Scientist: The surface this antibody Fv covers is a patch of strands, loops and helices on the HIT domain of the Schizosaccharomyces pombe aprataxin-like protein.

The target is: LKVYIESPESYKNVIYYDDDVVLVRDMFPKSKMHLLLMTRDPHLTHVHPLEIMMKHRSLVEKLVSYVQGDLSGLIFDEARNCLSQQLTNEALCNYIKVGFHAGPSMNNLHLHIMTLDHVSPSL

The starting design is: VH: QVQLVQSGAEVKKPGASVKVSCKAFGYNFLLHTIHWVRQAPGQGLEWVGWIYPYMGRKNYAQKFQGRVTMTRDTSISTAYMELSRLRSDDTAVYYCAREQPYDTALDIWGQGTMVTVSS VL: DIQMTQSPSSVSASVGDRVTIACRASESVIILLNWYQQRPGKAPQLLIYAASSLQSGVPSRFSGSGSGTDFTLTINSLQPEDFATYYCQQSYFSLRTFGGGTKLEIK

Predicted structure:
């Protein structure tokens, strides 16, 4: 994952980046859509996610705001591309989950954005 | 009917440029990287590069750096490959191909565009 | 750049035979290795992705195996339409490479 933070322009599975964040397709997806959103801040990329959640909550809030705001259109388009072009954004909310891994084993916080392939209930 | 339709055959002289188009139908053009692959007569497949339409990001094989430019027009779902300073060994069929997300295989190919470079 | 080596470069076989084609990568590509079939005068078509997954519409007589650096395409009970050229291609690294191809000819 470190290579996507440092040189996002070079990697095909990066679907969005700016100065602050990178959004990638997971190379080993657990669902039809599986995206990872990560900070590019060099001061935080080596920090364990639990420390970030306790000491750097503004980053957590920033990542969530990207998902709900600037990247929401791209995320819904990706989900439709993976599921069905006929689904509205409202319907897609029932099939998308957003979260962090419980007990992450590596540094750098990454937000998982995934479809609920075998479950119909929302959230 | 997901498909890629390419522009017609071209005959060029050495030193000229050629621009091949690849129009996408039936899928979200922005979300699938387009690859360009060429094949000289009687030879194998040679990767030229890719372009990701959403951001316009691109990568080229080292052999083509400085001579190839890949672009796209998102309003008409069309990718382009321009090869400059043509020489006779650029004679080939040029294919565009769609990359499937995640597995990244090339699941849909255009019909090919023959480019002939002769003096 | 990563090198992809295919062997054999050509093979002669009869309808009904079993054929195995090998592909070796100079570096590990994990399982991101694809196989394409190209009939004369046609564009390539995807057969196998992710080393062993069969593309939709591809007959079950085709199978792929391997991981890391060594991969195999197997065709069981060859049919007349299977006489074509086969290419492997790694899709792990951003810069893509194809194998040199294996031409399957009728004996």
């Amino acid at each position: 994952l470190k290579v996507y933070i440092e040189s996002p322009e070079s990697y095909k599975n990066v679907i969005y980046y700016d100065d602050d964040v990178v959004l990638v397709r997971d190379m080993f997806p657990k669902s039809k859509m599986h995206l990872l959103l990560m900070t590019r801040d060099p001061h935080l990329t080596h920090v364990h996610p639990l420390e970030i959640m306790m000491k750097h909550r503004s980053l957590v809030e920033k990542l969530v705001s990207y998902v709900q705001g600037d990247l929401s259109g791209l995320i819904f388009d990706e989900a439709r591309n993976c599921l069905s072009q006929q689904l509205t954004n409202e319907a897609l909310c029932n099939y998308i989950k957003v979260g962090f891994h419980a007990g992450p084993s590596m540094n750098n916080l990454h937000l998982h954005i995934m479809t609920l392939d075998h479950v119909s209930p929302s959230l | 009917q997901v498909q890629l339709v390419q522009s017609g055959a071209e005959v060029k002289k050495p030193g000229a440029s050629v621009k091949v188009s690849c129009k996408a139908f039936g899928y979200n053009f922005l979300l699938h990287t387009i690859h360009w692959v060429r094949q000289a007569p009687g030879q194998g497949l040679e990767w030229v590069g890719w372009i990701y339409p959403y951001m316009g990001r691109k990568n080229y094989a080292q052999k083509f750096q400085g001579r190839v430019t890949m672009t796209r027009d998102t309003s008409i779902s069309t990718a382009y490959m321009e090869l400059s300073r043509l020489r006779s060994d650029d004679t080939a069929v040029y294919y565009c191909a769609r990359e499937q997300p995640y597995d990244t295989a090339l699941d849909i190919w255009g019909q090919g565009t023959m480019v002939t470079v002769s003096s | 750049d990563i090198q992809m080596t295919q062997s054999p470069s050509s093979v002669s076989a009869s309808v009904g035979d079993r054929v195995t084609i090998a592909c070796r990568a100079s570096e590990s590509v994990i399982i991101l290795l694809n196989w394409y079939q190209q009939r004369p005068g046609k564009a390539p078509q995807l057969l196998i992705y992710a080393a062993s997954s069969l593309q939709s519409g591809v007959p079950s007589r085709f199978s792929g195996s391997g991981s890391g650096t060594d991969f195999t395409l197997t065709i069981n009970s060859l049919q007349p339409e299977d006489f074509a050229t086969y290419y492997c291609q790694q899709s792990y690294f951003s810069l893509r490479t194809f194998g040199g191809g294996t031409k399957l000819e009728i004996k």

Colleague: Every effect I describe rests on a model's assessment of the interface, so structures and outcomes alike are computed, not measured. Numbering is sequential along each chain. Binder residues are labelled heavy or light, and all others belong to the target. Each candidate is made from the best design so far, the template.

Scientist: Heavy Y54, in CDR-H2, rests against L74 on a target helix. How should heavy Y54R rank against the template?

Colleague: About level in predicted binding, so the template stays. Arginine still touches L74, perhaps using its hydrocarbon stem in place of the ring.

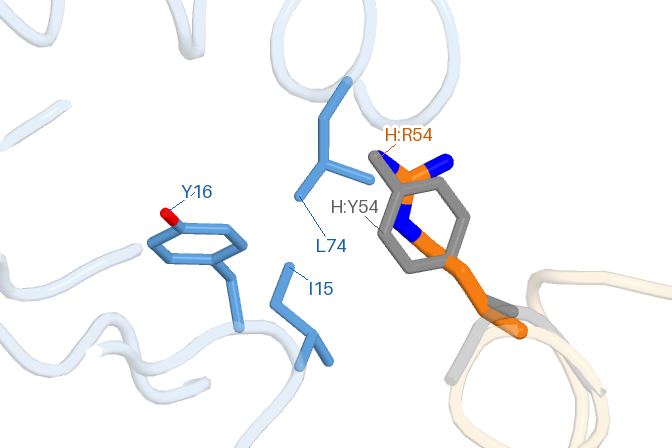
Heavy Y54R near target I15, Y16 and L74, with the old side chain gray, the new one orange and target residues blue. These views use one predicted model apiece and draw its polar contacts as dashes; some don't hold up in repeat predictions, and the text doesn't count them.

Scientist: Heavy N28 in CDR-H1 grazes D77, N81 and Q85, while light Y92 in CDR-L3 lies against M27. Do heavy N28E and light Y92L make the binder stick better?

Colleague: No, predicted binding is far worse, and the binder cannot be placed reliably. Repulsion from D77 or loss of the aromatic ring could be responsible.

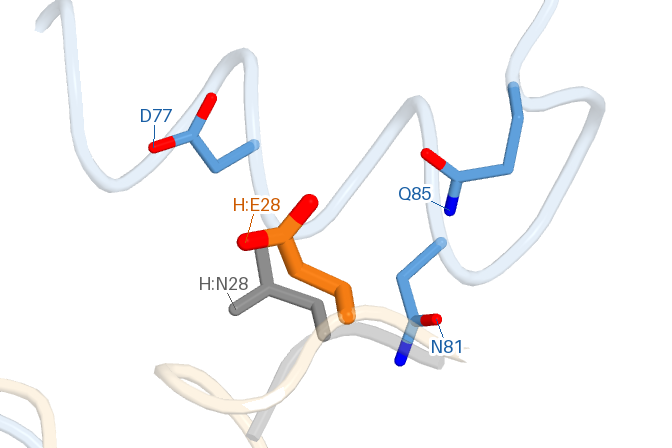
Heavy N28E with target D77, N81 and Q85.

Scientist: Heavy L31 contacts D77 and N81, and its backbone hydrogen-bonds to R25. Is complex formation favoured by heavy L31Y with light Y92Q, at the M27 contact?

Colleague: Strongly disfavoured in the prediction, with no dependable pose. Tyrosine may crowd the helix, or polar glutamine may suit methionine poorly.

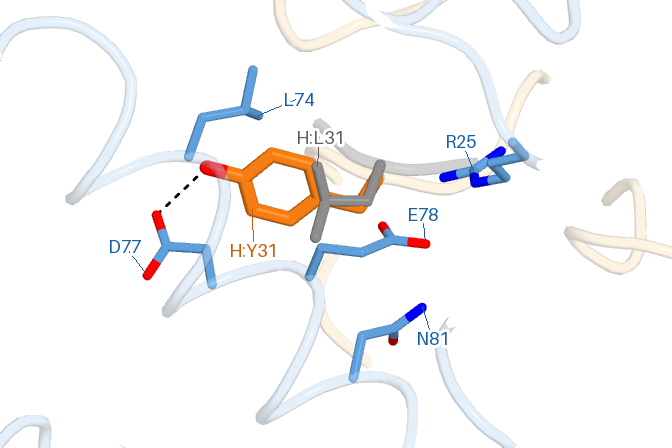
Heavy L31Y with target R25, D77 and N81.

Scientist: Heavy Y52 sits against I15 and hydrogen-bonds to its backbone. Where does heavy Y52L rank?

Colleague: Far below the template in modelled binding, and the new contacts are uncertain. Leucine lacks both ring and hydroxyl, which probably anchor CDR-H2 to this strand.

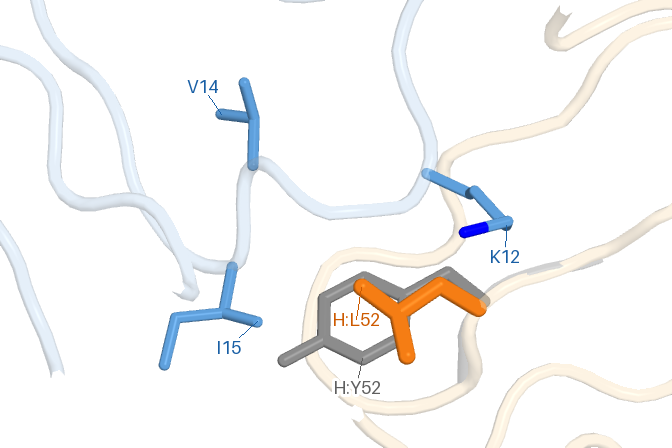
Heavy Y52L with target K12, V14 and I15.

Scientist: Heavy P101, in CDR-H3, leans on R25. Does heavy P101E improve binding?

Colleague: No, it is predicted to be far worse, with no trustworthy placement. Glutamate could in principle pair with arginine, but proline's hold on the loop's shape may matter more.

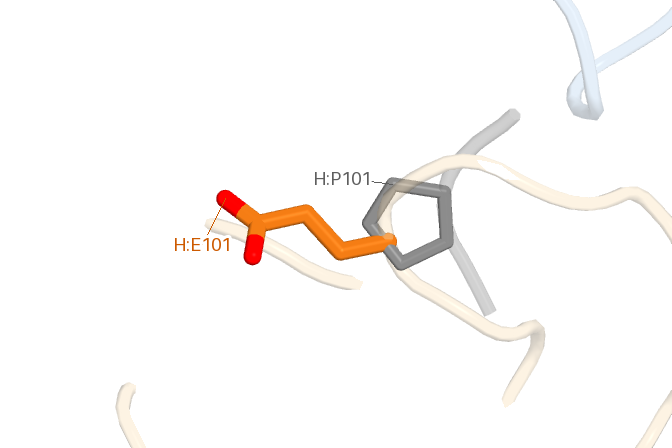
Heavy P101E, with the old binder laid onto the new pose.

Scientist: Heavy R57 touches E9, V14 and Y17 and bonds to the Y11 and V14 backbones. Light F93 has no steady contact. Do heavy R57N and light F93S favour the complex?

Colleague: Strongly, in the prediction, and this becomes the template. Asparagine touches E9 and bonds to its backbone, the new serine brushes K12, and light S94 gains a bond to the K12 backbone. Smaller residues may let this target loop settle better, though neither mutation can take sole credit.

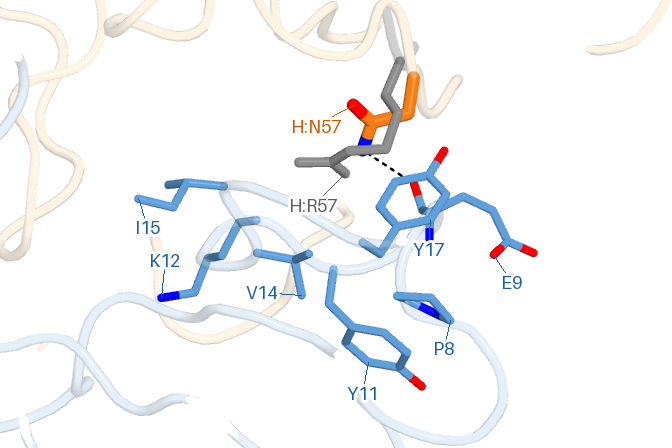
Heavy R57N with target E9, Y11, V14 and Y17.

Scientist: Light I30, in CDR-L1, contacts F28. How does light I30D rank?

Colleague: Slightly above the template in computed binding, so it is carried forward. Aspartate only skims F28, and the contacts do not explain the small gain.

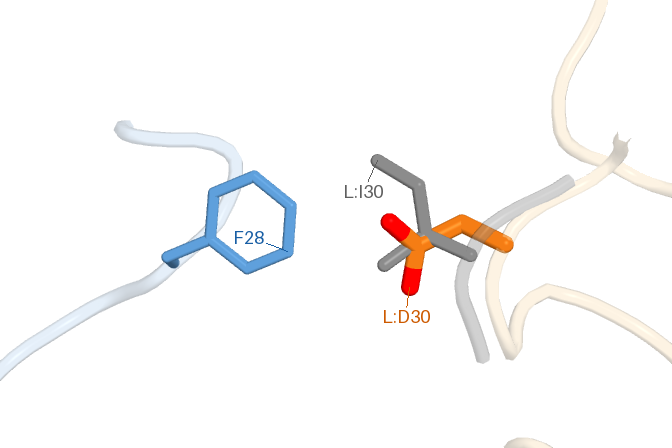
Light I30D with target F28.

Scientist: Heavy N57 now bonds to the E9 backbone, and heavy T104 grazes K12. Do heavy N57T and heavy T104G strengthen binding?

Colleague: No, predicted binding stays roughly where it was, and neither is kept. Threonine touches E9 and Y17 without that bond, and glycine has no steady contact. Added packing on K12 and F28 elsewhere may compensate.

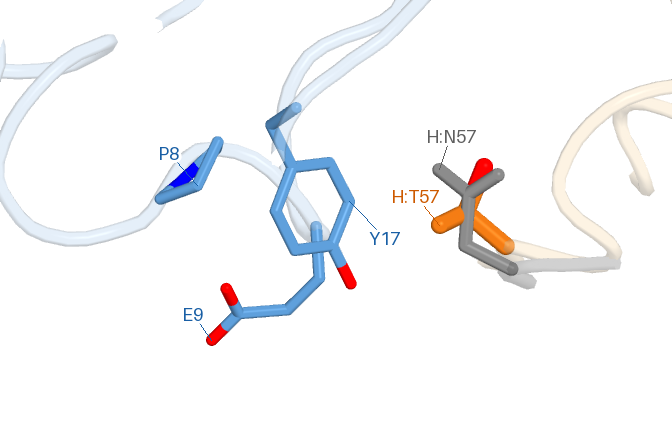
Heavy N57T with target P8, E9 and Y17.

Scientist: Light S94 bonds to the S10 and K12 backbones. Is the complex favoured by light S94F together with heavy N57M, beside E9?

Colleague: The model strongly disfavours it. Phenylalanine meets Y11, and methionine meets E9, V14 and Y17, but both positions lose their backbone bonds. Nonpolar packing seems a poor substitute here.

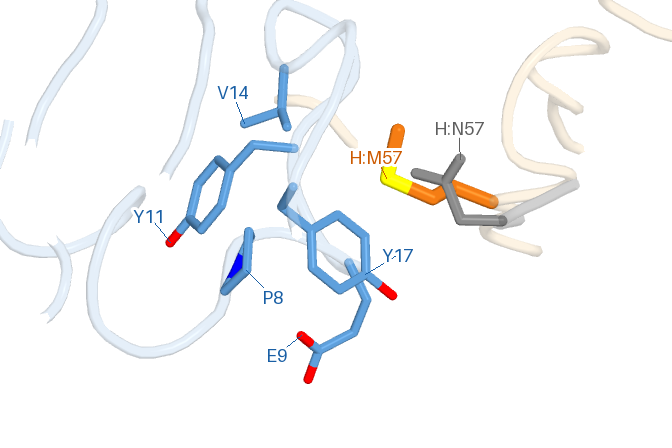
Heavy N57M with target E9, V14 and Y17.

Scientist: Heavy W50 covers S10 and Y11, and light Y92 covers M27. Where would heavy W50D with light Y92V rank?

Colleague: Far below the template, as predicted. Aspartate makes no steady contact and valine merely brushes K12. Removing two large rings probably leaves gaps in the interface.

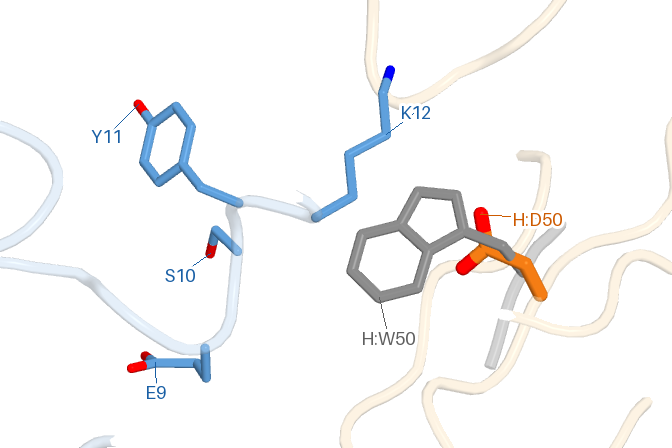
Heavy W50D with target E9, S10, Y11 and K12.

Scientist: Heavy T104 hardly reaches K12, and heavy A105 has no stable contact. Do heavy T104G and heavy A105G help the binder stick?

Colleague: No, expected binding is worse. Heavy E99 gains a salt bridge to K12, but heavy Y102 loses its hydrogen bond to E78. The glycines add no contacts and may make CDR-H3 too flexible.

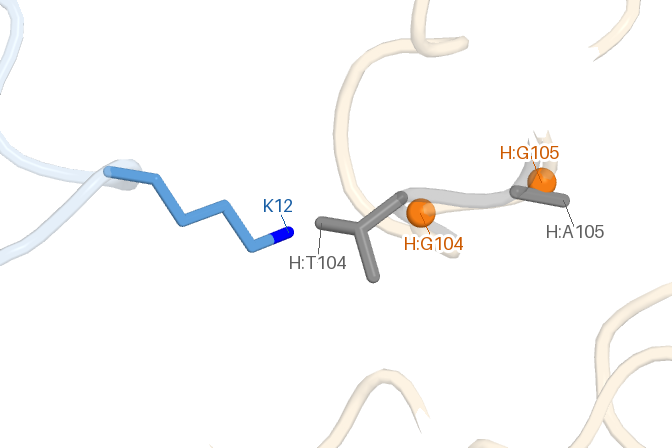
Heavy T104G and heavy A105G with target K12.

Scientist: Heavy Y52 and heavy N57 bond to the I15 and E9 backbones, respectively. Do heavy Y52F and heavy N57L favour or disfavour the complex?

Colleague: They are predicted to disfavour it. Phenylalanine stays against I15, and leucine touches E9, V14 and Y17. Both hydrogen bonds disappear, a likely cost that cannot be divided between the mutations.

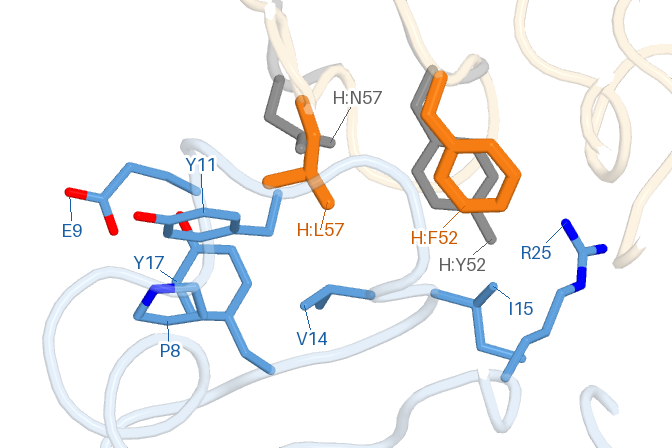
Heavy N57L and heavy Y52F with target E9, V14, I15 and Y17.

Scientist: Light S91 bonds to K12 through its own backbone. How should light S91E rank?

Colleague: About level in modelled binding, so the template stands. Glutamate only grazes K12 and forms no salt bridge. New packing on that lysine by heavy W50 and heavy E99 may offset the lost hydrogen bonds.

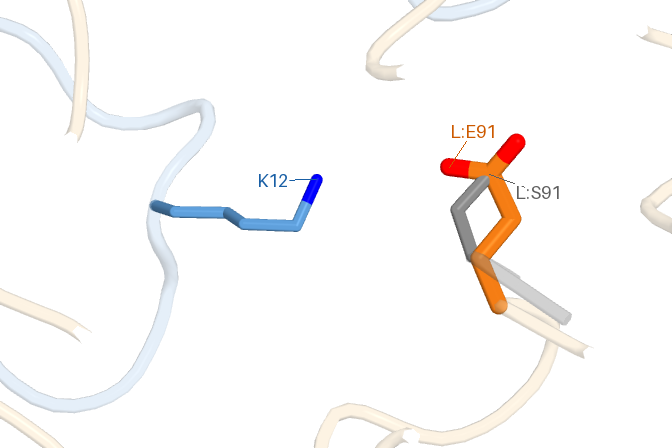
Light S91E with target K12.

Scientist: Heavy M55 lies across Y16 and Y17. Does heavy M55V give tighter binding?

Colleague: No, computed binding is far worse. Valine reaches only Y17, and heavy Y102 loses its H34 packing and E78 bond. Spanning both tyrosines probably takes a long, flexible side chain.

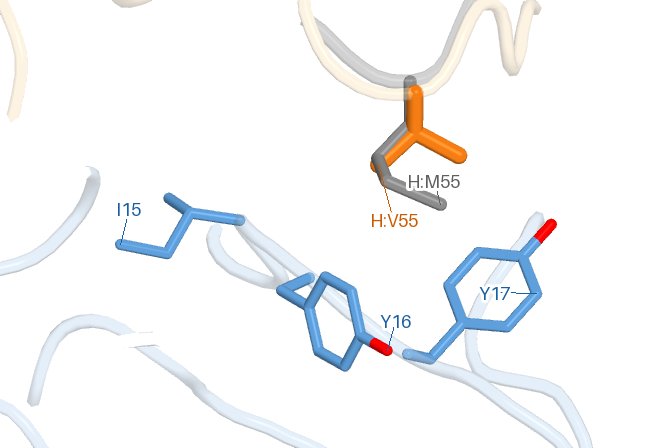
Heavy M55V with target I15, Y16 and Y17.

Scientist: Is the complex favoured by light S94D, replacing the serine that bonds to the S10 and K12 backbones?

Colleague: Disfavoured, by the prediction. Aspartate touches Y11 and forms a salt bridge with K12, but gives up both backbone bonds, which appear to be worth more.

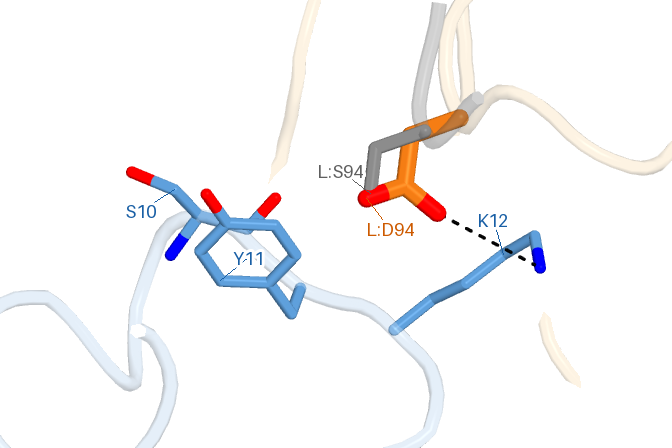
Light S94D with target S10, Y11 and K12.

Scientist: Returning to light S91 and its backbone bond to K12, where does light S91W rank?

Colleague: Below the template in predicted binding. Tryptophan loses that bond and only skims K12 and M27. Its bulk may shift the binder, since heavy Y102 also loses contacts.

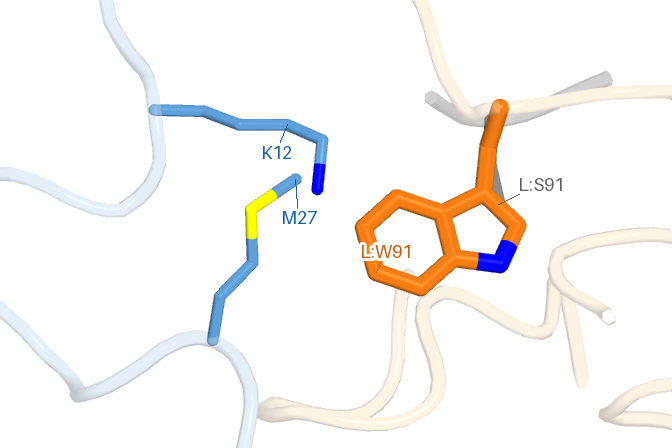
Light S91W with target K12 and M27.

Scientist: Heavy Y54 touches L74, and light Y92 touches M27. Does heavy Y54R with light Y92G improve binding?

Colleague: No, modelled binding is far worse. Arginine keeps the L74 contact, while glycine leaves M27. Heavy Y54R alone is about neutral on the starting design, so the missing light-chain ring is the likelier cause.

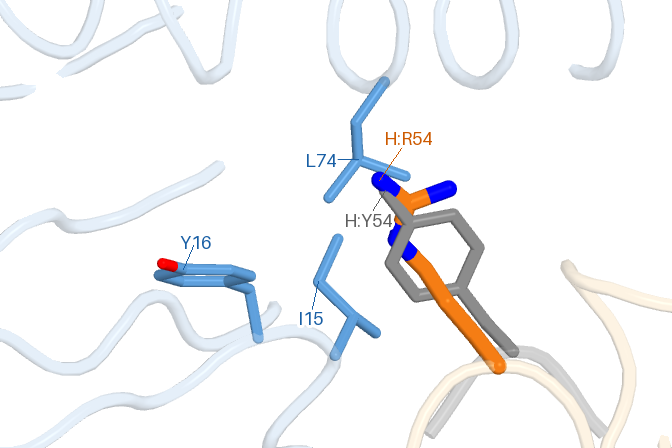
Heavy Y54R with target I15, Y16 and L74.

Scientist: Light R96, in CDR-L3, sits close to K12, which is also positive. Is complex formation favoured or disfavoured by light R96Y?

Colleague: Favoured in the prediction, making this the template. Tyrosine packs against K12, as heavy W50 now does, although light S94 loses its S10 bond. The ring probably relieves repulsion while supporting the lysine's hydrocarbon stem.

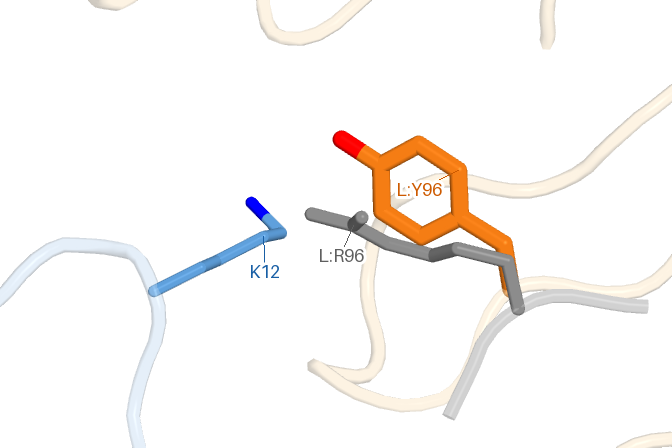
Light R96Y with target K12.

Scientist: Which candidate ranks highest overall?

Colleague: That one, which carries heavy R57N, light I30D, light F93S and light R96Y. Its predicted binding is far better than the starting design's, and its interface is modelled with confidence.

Its sequence is: VH: QVQLVQSGAEVKKPGASVKVSCKAFGYNFLLHTIHWVRQAPGQGLEWVGWIYPYMGNKNYAQKFQGRVTMTRDTSISTAYMELSRLRSDDTAVYYCAREQPYDTALDIWGQGTMVTVSS VL: DIQMTQSPSSVSASVGDRVTIACRASESVDILLNWYQQRPGKAPQLLIYAASSLQSGVPSRFSGSGSGTDFTLTINSLQPEDFATYYCQQSYSSLYTFGGGTKLEIK

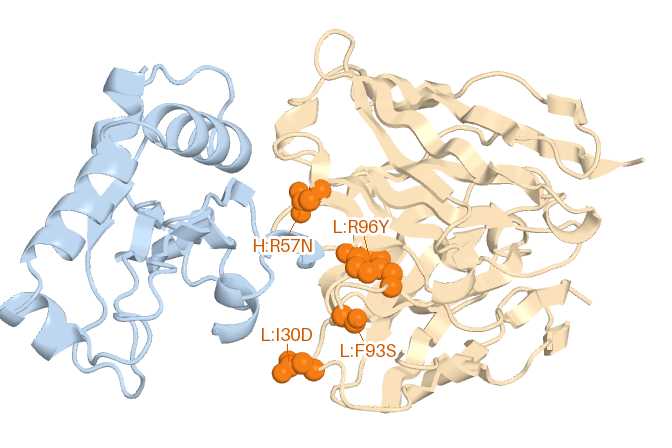
The whole final complex, with the target pale blue, the binder pale orange and side chains that differ from the start as orange spheres.

Scientist: What does this target want from a binder?

Colleague: The predictions favour hydrogen bonds to its exposed backbone, from tyrosine at heavy 52, serine at light 94 and, less certainly, a small polar residue at heavy 57. They favour methionine at heavy 55 across Y16 and Y17, proline at heavy 101 against R25, and a neutral ring at light 96 beside K12. Paired mutations also suggest keeping rings at light 92 and heavy 50. Heavy Y102 reaches R25, P29, M33, H34 and E78, although no candidate tests it.

Heavy 54 and light 30 appear more tolerant. The predictions argue against positive charge beside K12, a bulky ring at light 91, adjacent glycines at heavy 104 and 105, and trading backbone hydrogen bonds for nonpolar packing or a salt bridge.